# Side-chain replacements in a minibinder against a PadR regulator

The target is a transcription regulator PadR N-terminal domain-containing protein from Alphaproteobacteria.

Target sequence: MDVKTLCLGLLTFGDATGYEIKKAFQDRLSMLYDAGYGSIYPALNKLTTEGLVSCRTMAQSKRPDKKIYSITLDGQIAFLKEMERAPASDKFRSETLATLMFAHLLPASHVSKVIDDLIKSYEDNIEVLSGECDMKQSLSEKFLCGYGIAVKKSAIQYMQDNRHLIEAEALLGEQAAE

Starting binder sequence: GILTKEEFKKVLKELVKEAVKKGYFEGDEEMANEFLNFEENFYGEDVEITKEELEEDVYDSLSLFIDDYKKSKQ

All structures and outcomes here are computed predictions, untested by experiment.

(1) The first candidate has threonine in place of Leu15, in the binder's first helix, and comes out level with the starting design in the prediction. Neither side chain makes lasting contact with the target, which may be why a smaller, more polar residue matters so little. Some packing against target Ser39 and Tyr41 lapses elsewhere without evident cost. The starting design remains the running best.

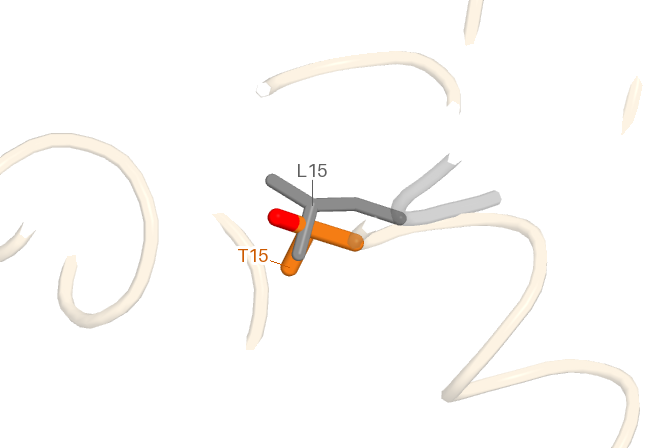
Threonine in place of Leu15, with no target residue near enough to draw; close-ups show the old side chain in gray, the new in orange and target residues in blue. These views use one predicted model apiece and draw its polar contacts as dashes; only those that persist from model to model count as bonds in the text.

(2) With lysine in place of Ile49, in the loop before the binder's third helix, the design comes out behind. Isoleucine rests against target Ser39, whereas the lysine variant cannot be placed reliably on the target. A flexible, charged side chain may be a poor substitute for this compact nonpolar one.

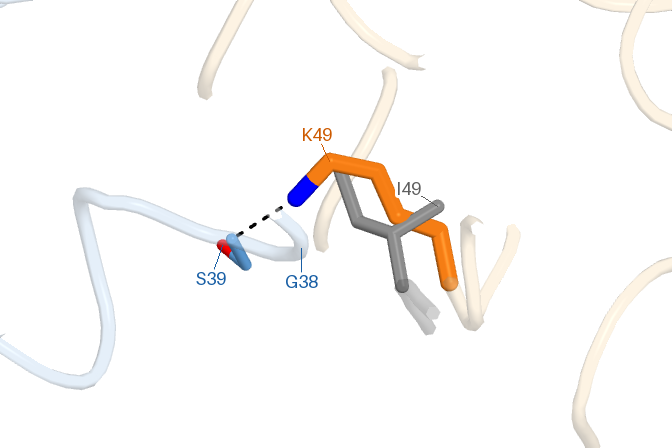
Lysine in place of Ile49, beside target Gly38 and Ser39.

(3) Lysine in place of Glu53 and isoleucine in place of Phe65, both in the third helix, leave this candidate far behind in the prediction. In the running best, Glu53 lies against target Pro42 and Phe65 against target Tyr19; afterward, no dependable arrangement emerges. Reversing a charge near a lysine-rich surface and removing an aromatic partner for tyrosine could each do harm, but their effects cannot be separated.

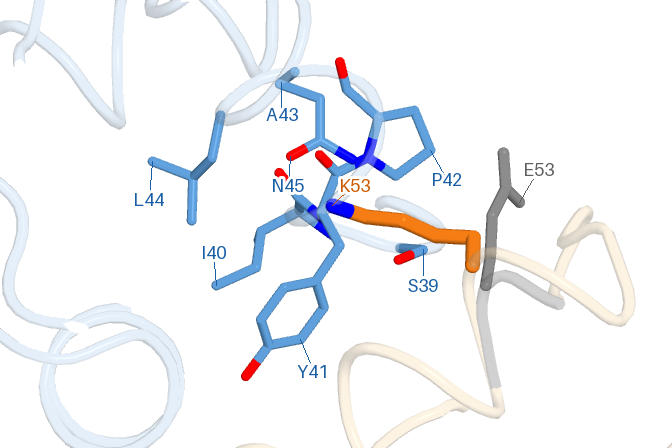
Lysine in place of Glu53, laid onto the earlier design's pose, with target Ser39 through Asn45.

(4) Leucine in place of Ser63, in the third helix, comes out ahead in the prediction. Serine hydrogen-bonds to target Gln60 and has both packing and a backbone hydrogen bond with target Arg63. Leucine keeps only the packing, perhaps favoring the nonpolar stem of the arginine. Elsewhere, binder Phe42 gains contact with target Phe25, and binder Tyr24 leaves target Lys62, Arg63 and Pro64, so the advantage may instead reflect a shift in overall fit. This candidate becomes the running best.

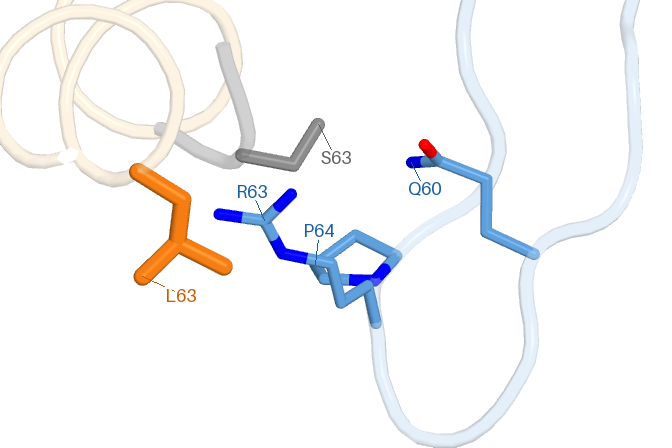
Leucine in place of Ser63, with target Gln60, Arg63 and Pro64.

(5) A candidate with alanine in place of Phe38, in the second helix, and valine in place of Phe65 comes out far behind the running best. Phe38 spreads across target Tyr19, Lys22, Lys23 and Gln26, while Phe65 also meets Tyr19. Without these rings the binder has no convincing modelled position. The small side chains probably cannot cover the same surface, though the share due to each is unknown.

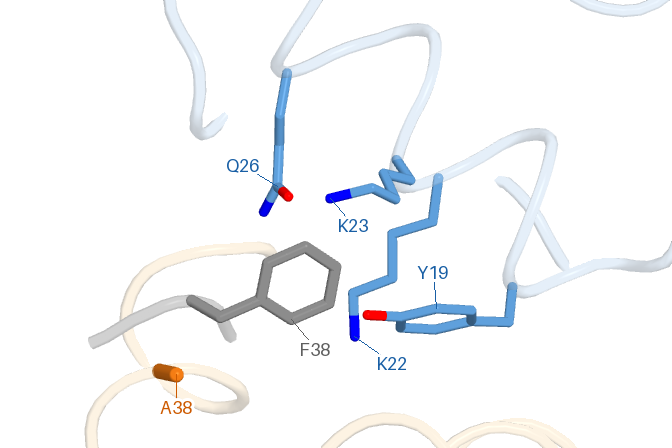
Alanine in place of Phe38, facing target Tyr19, Lys22, Lys23 and Gln26.

(6) Asparagine in place of Asp60, together with methionine in place of Phe65, puts the design far behind in the prediction. From the third helix, Asp60 lies against target Tyr41 and hydrogen-bonds to it and to the backbone of target Tyr19. Asparagine is similar in size but neutral and a weaker acceptor, and methionine offers Tyr19 no ring. Either loss could matter; the variant's placement is too uncertain to reveal new contacts.

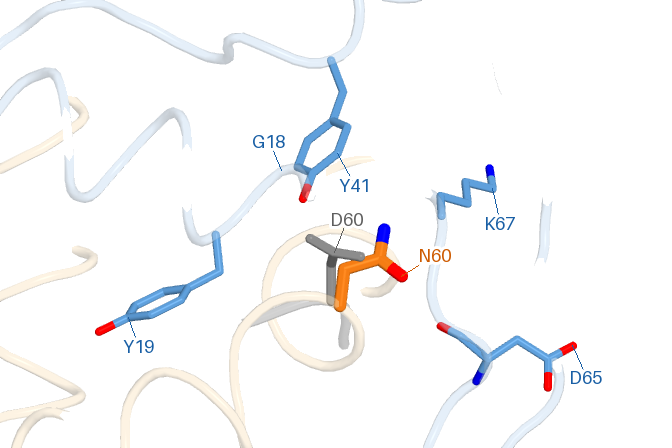
Asparagine in place of Asp60, among target Gly18, Tyr19, Tyr41, Asp65 and Lys67.

(7) This candidate carries arginine in place of Phe38 and phenylalanine in place of Glu53, and it comes out far behind. The old contacts, Phe38 with the patch around target Tyr19 and Glu53 with target Pro42, give way to an unresolved interface. Arginine would bring positive charge toward target Lys22 and Lys23 just as the binder loses an acid, so repulsion is a plausible contributor.

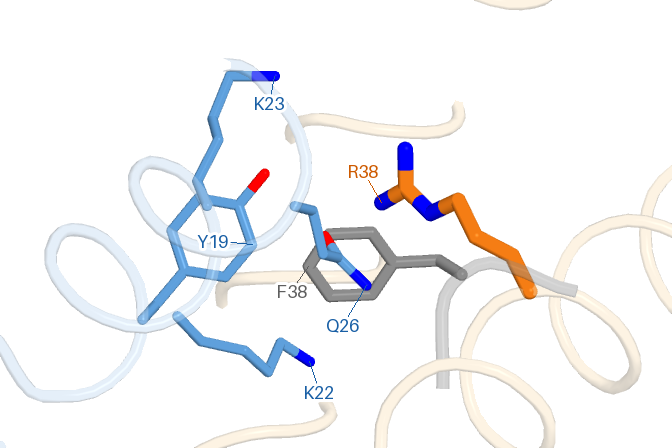
Arginine in place of Phe38, near target Tyr19, Lys22, Lys23 and Gln26.

(8) Leucine in place of Phe42, in the second helix, and aspartate in place of Leu64, in the third, bring the design out ahead in the prediction. Phe42 touches target Lys22, Phe25 and Ile40. Leucine keeps Lys22, meets target Tyr37 and forms main-chain hydrogen bonds with the backbone of Tyr37 and Gly38, as though its smaller size lets the chains approach. At position 64, aspartate retains leucine's contact with target Tyr19, gives up Thr17 and adds a salt bridge to target Arg63. The binder also gains a backbone hydrogen bond between its Glu48 and target Ser39, while its Glu56 loses a salt bridge to target Lys67. Neither replacement can be credited alone, and both pass into the running best.

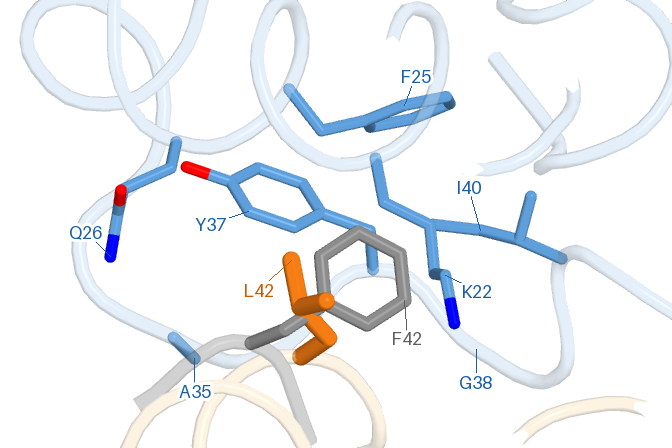
Leucine in place of Phe42, with target residues including Lys22, Phe25, Tyr37, Gly38 and Ile40.

(9) With serine in place of Phe38 and tyrosine in place of Glu39, neighbors in the second helix, the candidate falls far behind in the prediction. Both original residues engage target Lys22, the ring by packing and the acid through a salt bridge. The replacements supply neither bulk at 38 nor charge at 39, which may explain why no trustworthy complex is found.

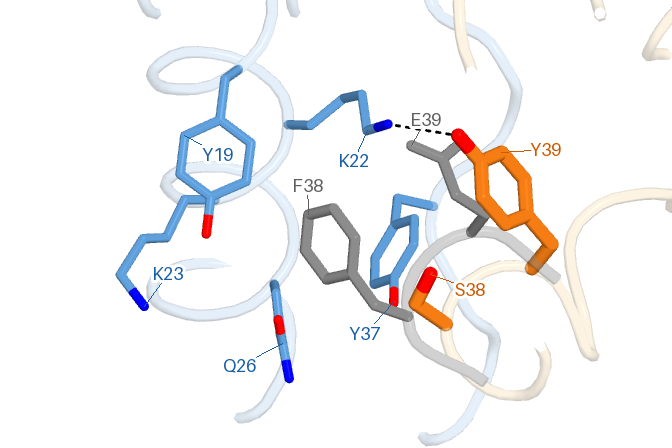
Serine in place of Phe38 and tyrosine in place of Glu39, with target Tyr19, Lys22, Lys23, Gln26 and Tyr37.

(10) Phenylalanine in place of Leu42, combined with serine in place of Asp64, comes out behind the running best. The restored ring touches target Lys22, Phe25, Gln26 and Tyr37, but the main-chain bonds to Tyr37 and Gly38 disappear. Serine stays against target Tyr19 and cannot form the salt bridge to Arg63. Broader packing apparently fails to make up for the lost polar interactions, though either replacement could be responsible.

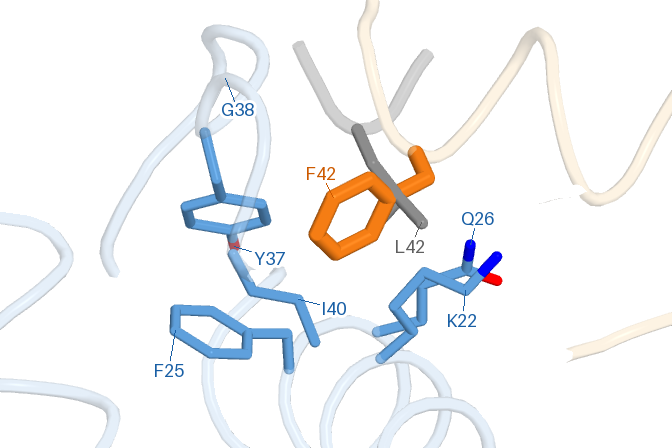
Phenylalanine in place of Leu42, beside target Lys22, Phe25, Gln26, Tyr37, Gly38 and Ile40.

(11) Phenylalanine in place of Leu36, in the second helix, leaves the prediction about even. Neither residue engages the target consistently, so the larger ring presumably has little to add at the interface. The running best keeps its leucine.

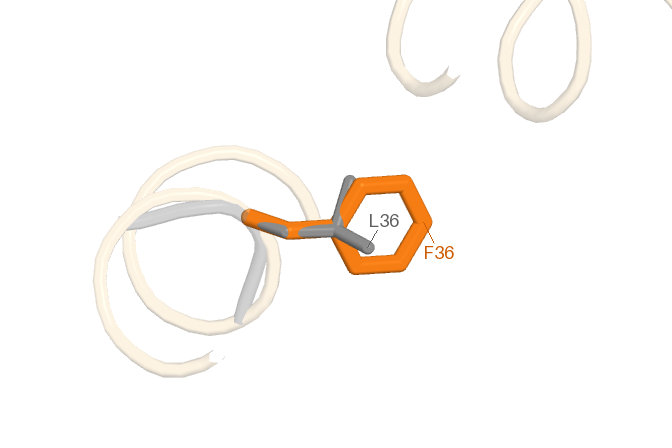
Phenylalanine in place of Leu36, with no target residue close enough to show.

(12) The candidate with alanine in place of Leu42 and methionine in place of Phe65 comes out behind. Alanine still reaches target Lys22 but loses the packing on Tyr37 and the backbone pairing with Tyr37 and Gly38, suggesting that smallness alone does not secure those bonds. Methionine preserves the contact with target Tyr19. A defined complex is therefore possible without a ring at 65, which hints that the Asp60 replacement contributes to the setback in candidate 6.

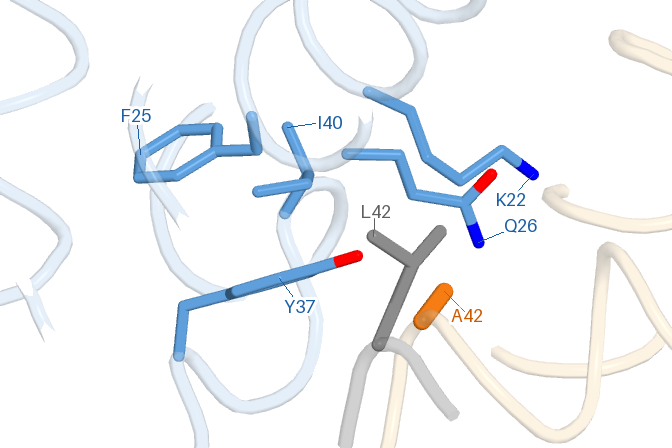
Alanine in place of Leu42, with target Lys22, Phe25, Gln26, Tyr37 and Ile40.

(13) Serine in place of Asp57 and serine in place of Leu63, both in the third helix, move the design ahead in the prediction. Ser57 exchanges a salt bridge with target Lys22 for hydrogen bonding to that residue, and stays against target Tyr41. Where leucine only leans on target Arg63, Ser63 touches and hydrogen-bonds to both Gln60 and Arg63, and binder Tyr24 returns to target Arg63 and Pro64. Since the opposite replacement at 63 is favored in candidate 4, either the preference depends on the surrounding residues or Ser57 supplies the gain. Both serines enter the running best.

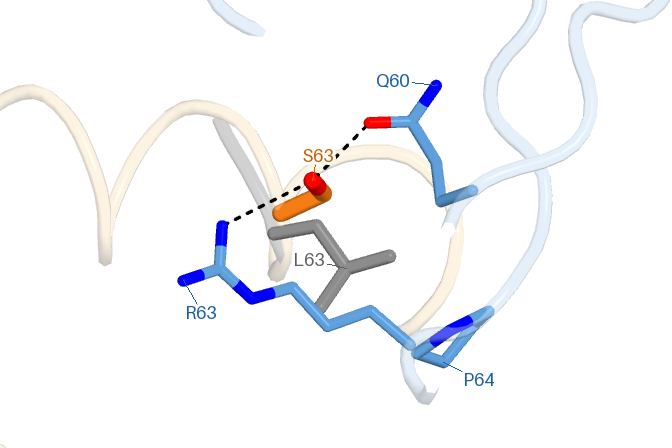
Serine in place of Leu63, with the old binder laid onto the new pose beside target Gln60, Arg63 and Pro64.

(14) With arginine in place of Asp60 and glutamate in place of Asp67, farther along the third helix, the design comes out far behind. Glutamate preserves the salt bridge to target Arg63. Arginine still meets target Tyr41, but trades aspartate's hydrogen bond to the backbone of target Lys67 for one to that of Asp65, and sets its positive charge close to the lysine's. Binder Tyr24 also loses its contacts. Repulsion at 60 seems the likelier cause, although it is not tested alone.

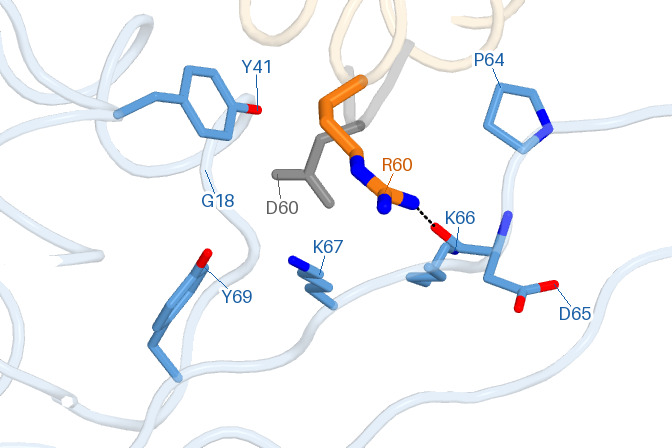
Arginine in place of Asp60, among target residues including Tyr41, Asp65, Lys66 and Lys67.

(15) Asparagine in place of Ile49, in the loop, and arginine in place of Tyr59, in the third helix, leave the candidate behind in the prediction. Each keeps its predecessor's partner, target Pro42 and Pro64 respectively, so these contacts do not explain the result. Polar side chains may suit proline rings less well, and binder Leu42 also loses its main-chain bond to target Gly38. Neither replacement is kept.

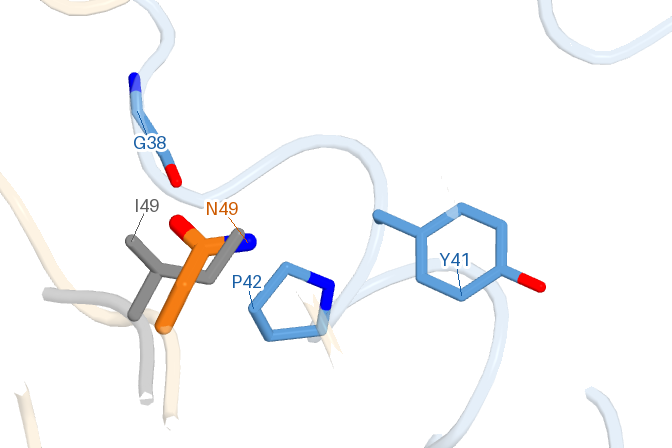
Asparagine in place of Ile49, near target Gly38, Tyr41 and Pro42.

The best design overall is candidate 13, which comes out far ahead of the start and has a confidently predicted interface. Its net changes are leucine in place of Phe42, serine in place of Asp57 and aspartate in place of Leu64.

Final binder sequence: GILTKEEFKKVLKELVKEAVKKGYFEGDEEMANEFLNFEENLYGEDVEITKEELEESVYDSLSDFIDDYKKSKQ

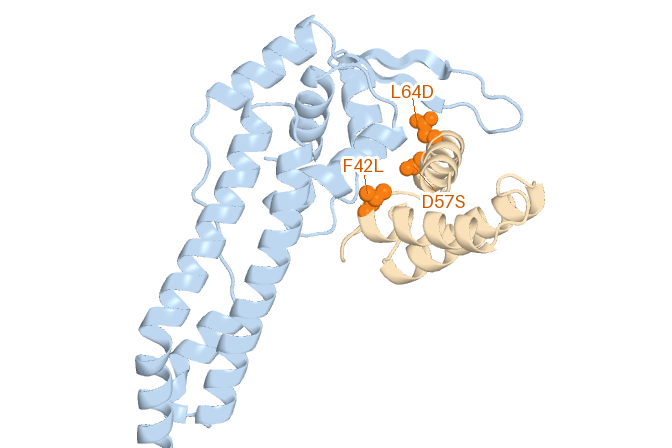
The whole final complex, with the target in pale blue, the binder in pale orange and side chains that differ from the start as orange spheres.

Against this target, the predictions favor a binder whose second and third helices cover exposed tyrosines while offering acids and hydrogen-bonding groups to nearby basic residues. Binder Phe38 and Phe65 meet target Tyr19, and binder Glu39, Ser57 and Ser61 engage target Lys22. A medium-sized nonpolar residue appears to suit position 42, where leucine alone among those tried shows backbone pairing with target Tyr37 and Gly38. Binder Ile49 and Tyr59 give the target's prolines nonpolar surfaces to rest on.

Along the third helix, the favored design sets Asp60 against target Tyr41 and pairs Asp67 with target Arg63. Its Asp64 ends up hydrogen-bonded to target Thr17 and salt-bridged to Lys66, despite the nearby target Glu20. Position 63 accommodates serine or leucine, and positions 15 and 36, off the interface, tolerate the replacements tried.

The predictions disfavor new positive charge at 38, 49, 53, 59 or 60, and every candidate lacking Phe38 or Asp60 falls far behind. Most of this evidence comes from paired replacements, so it supports the overall pattern of aromatic cover, acidic partners and close backbone fit more firmly than a rule for any single position.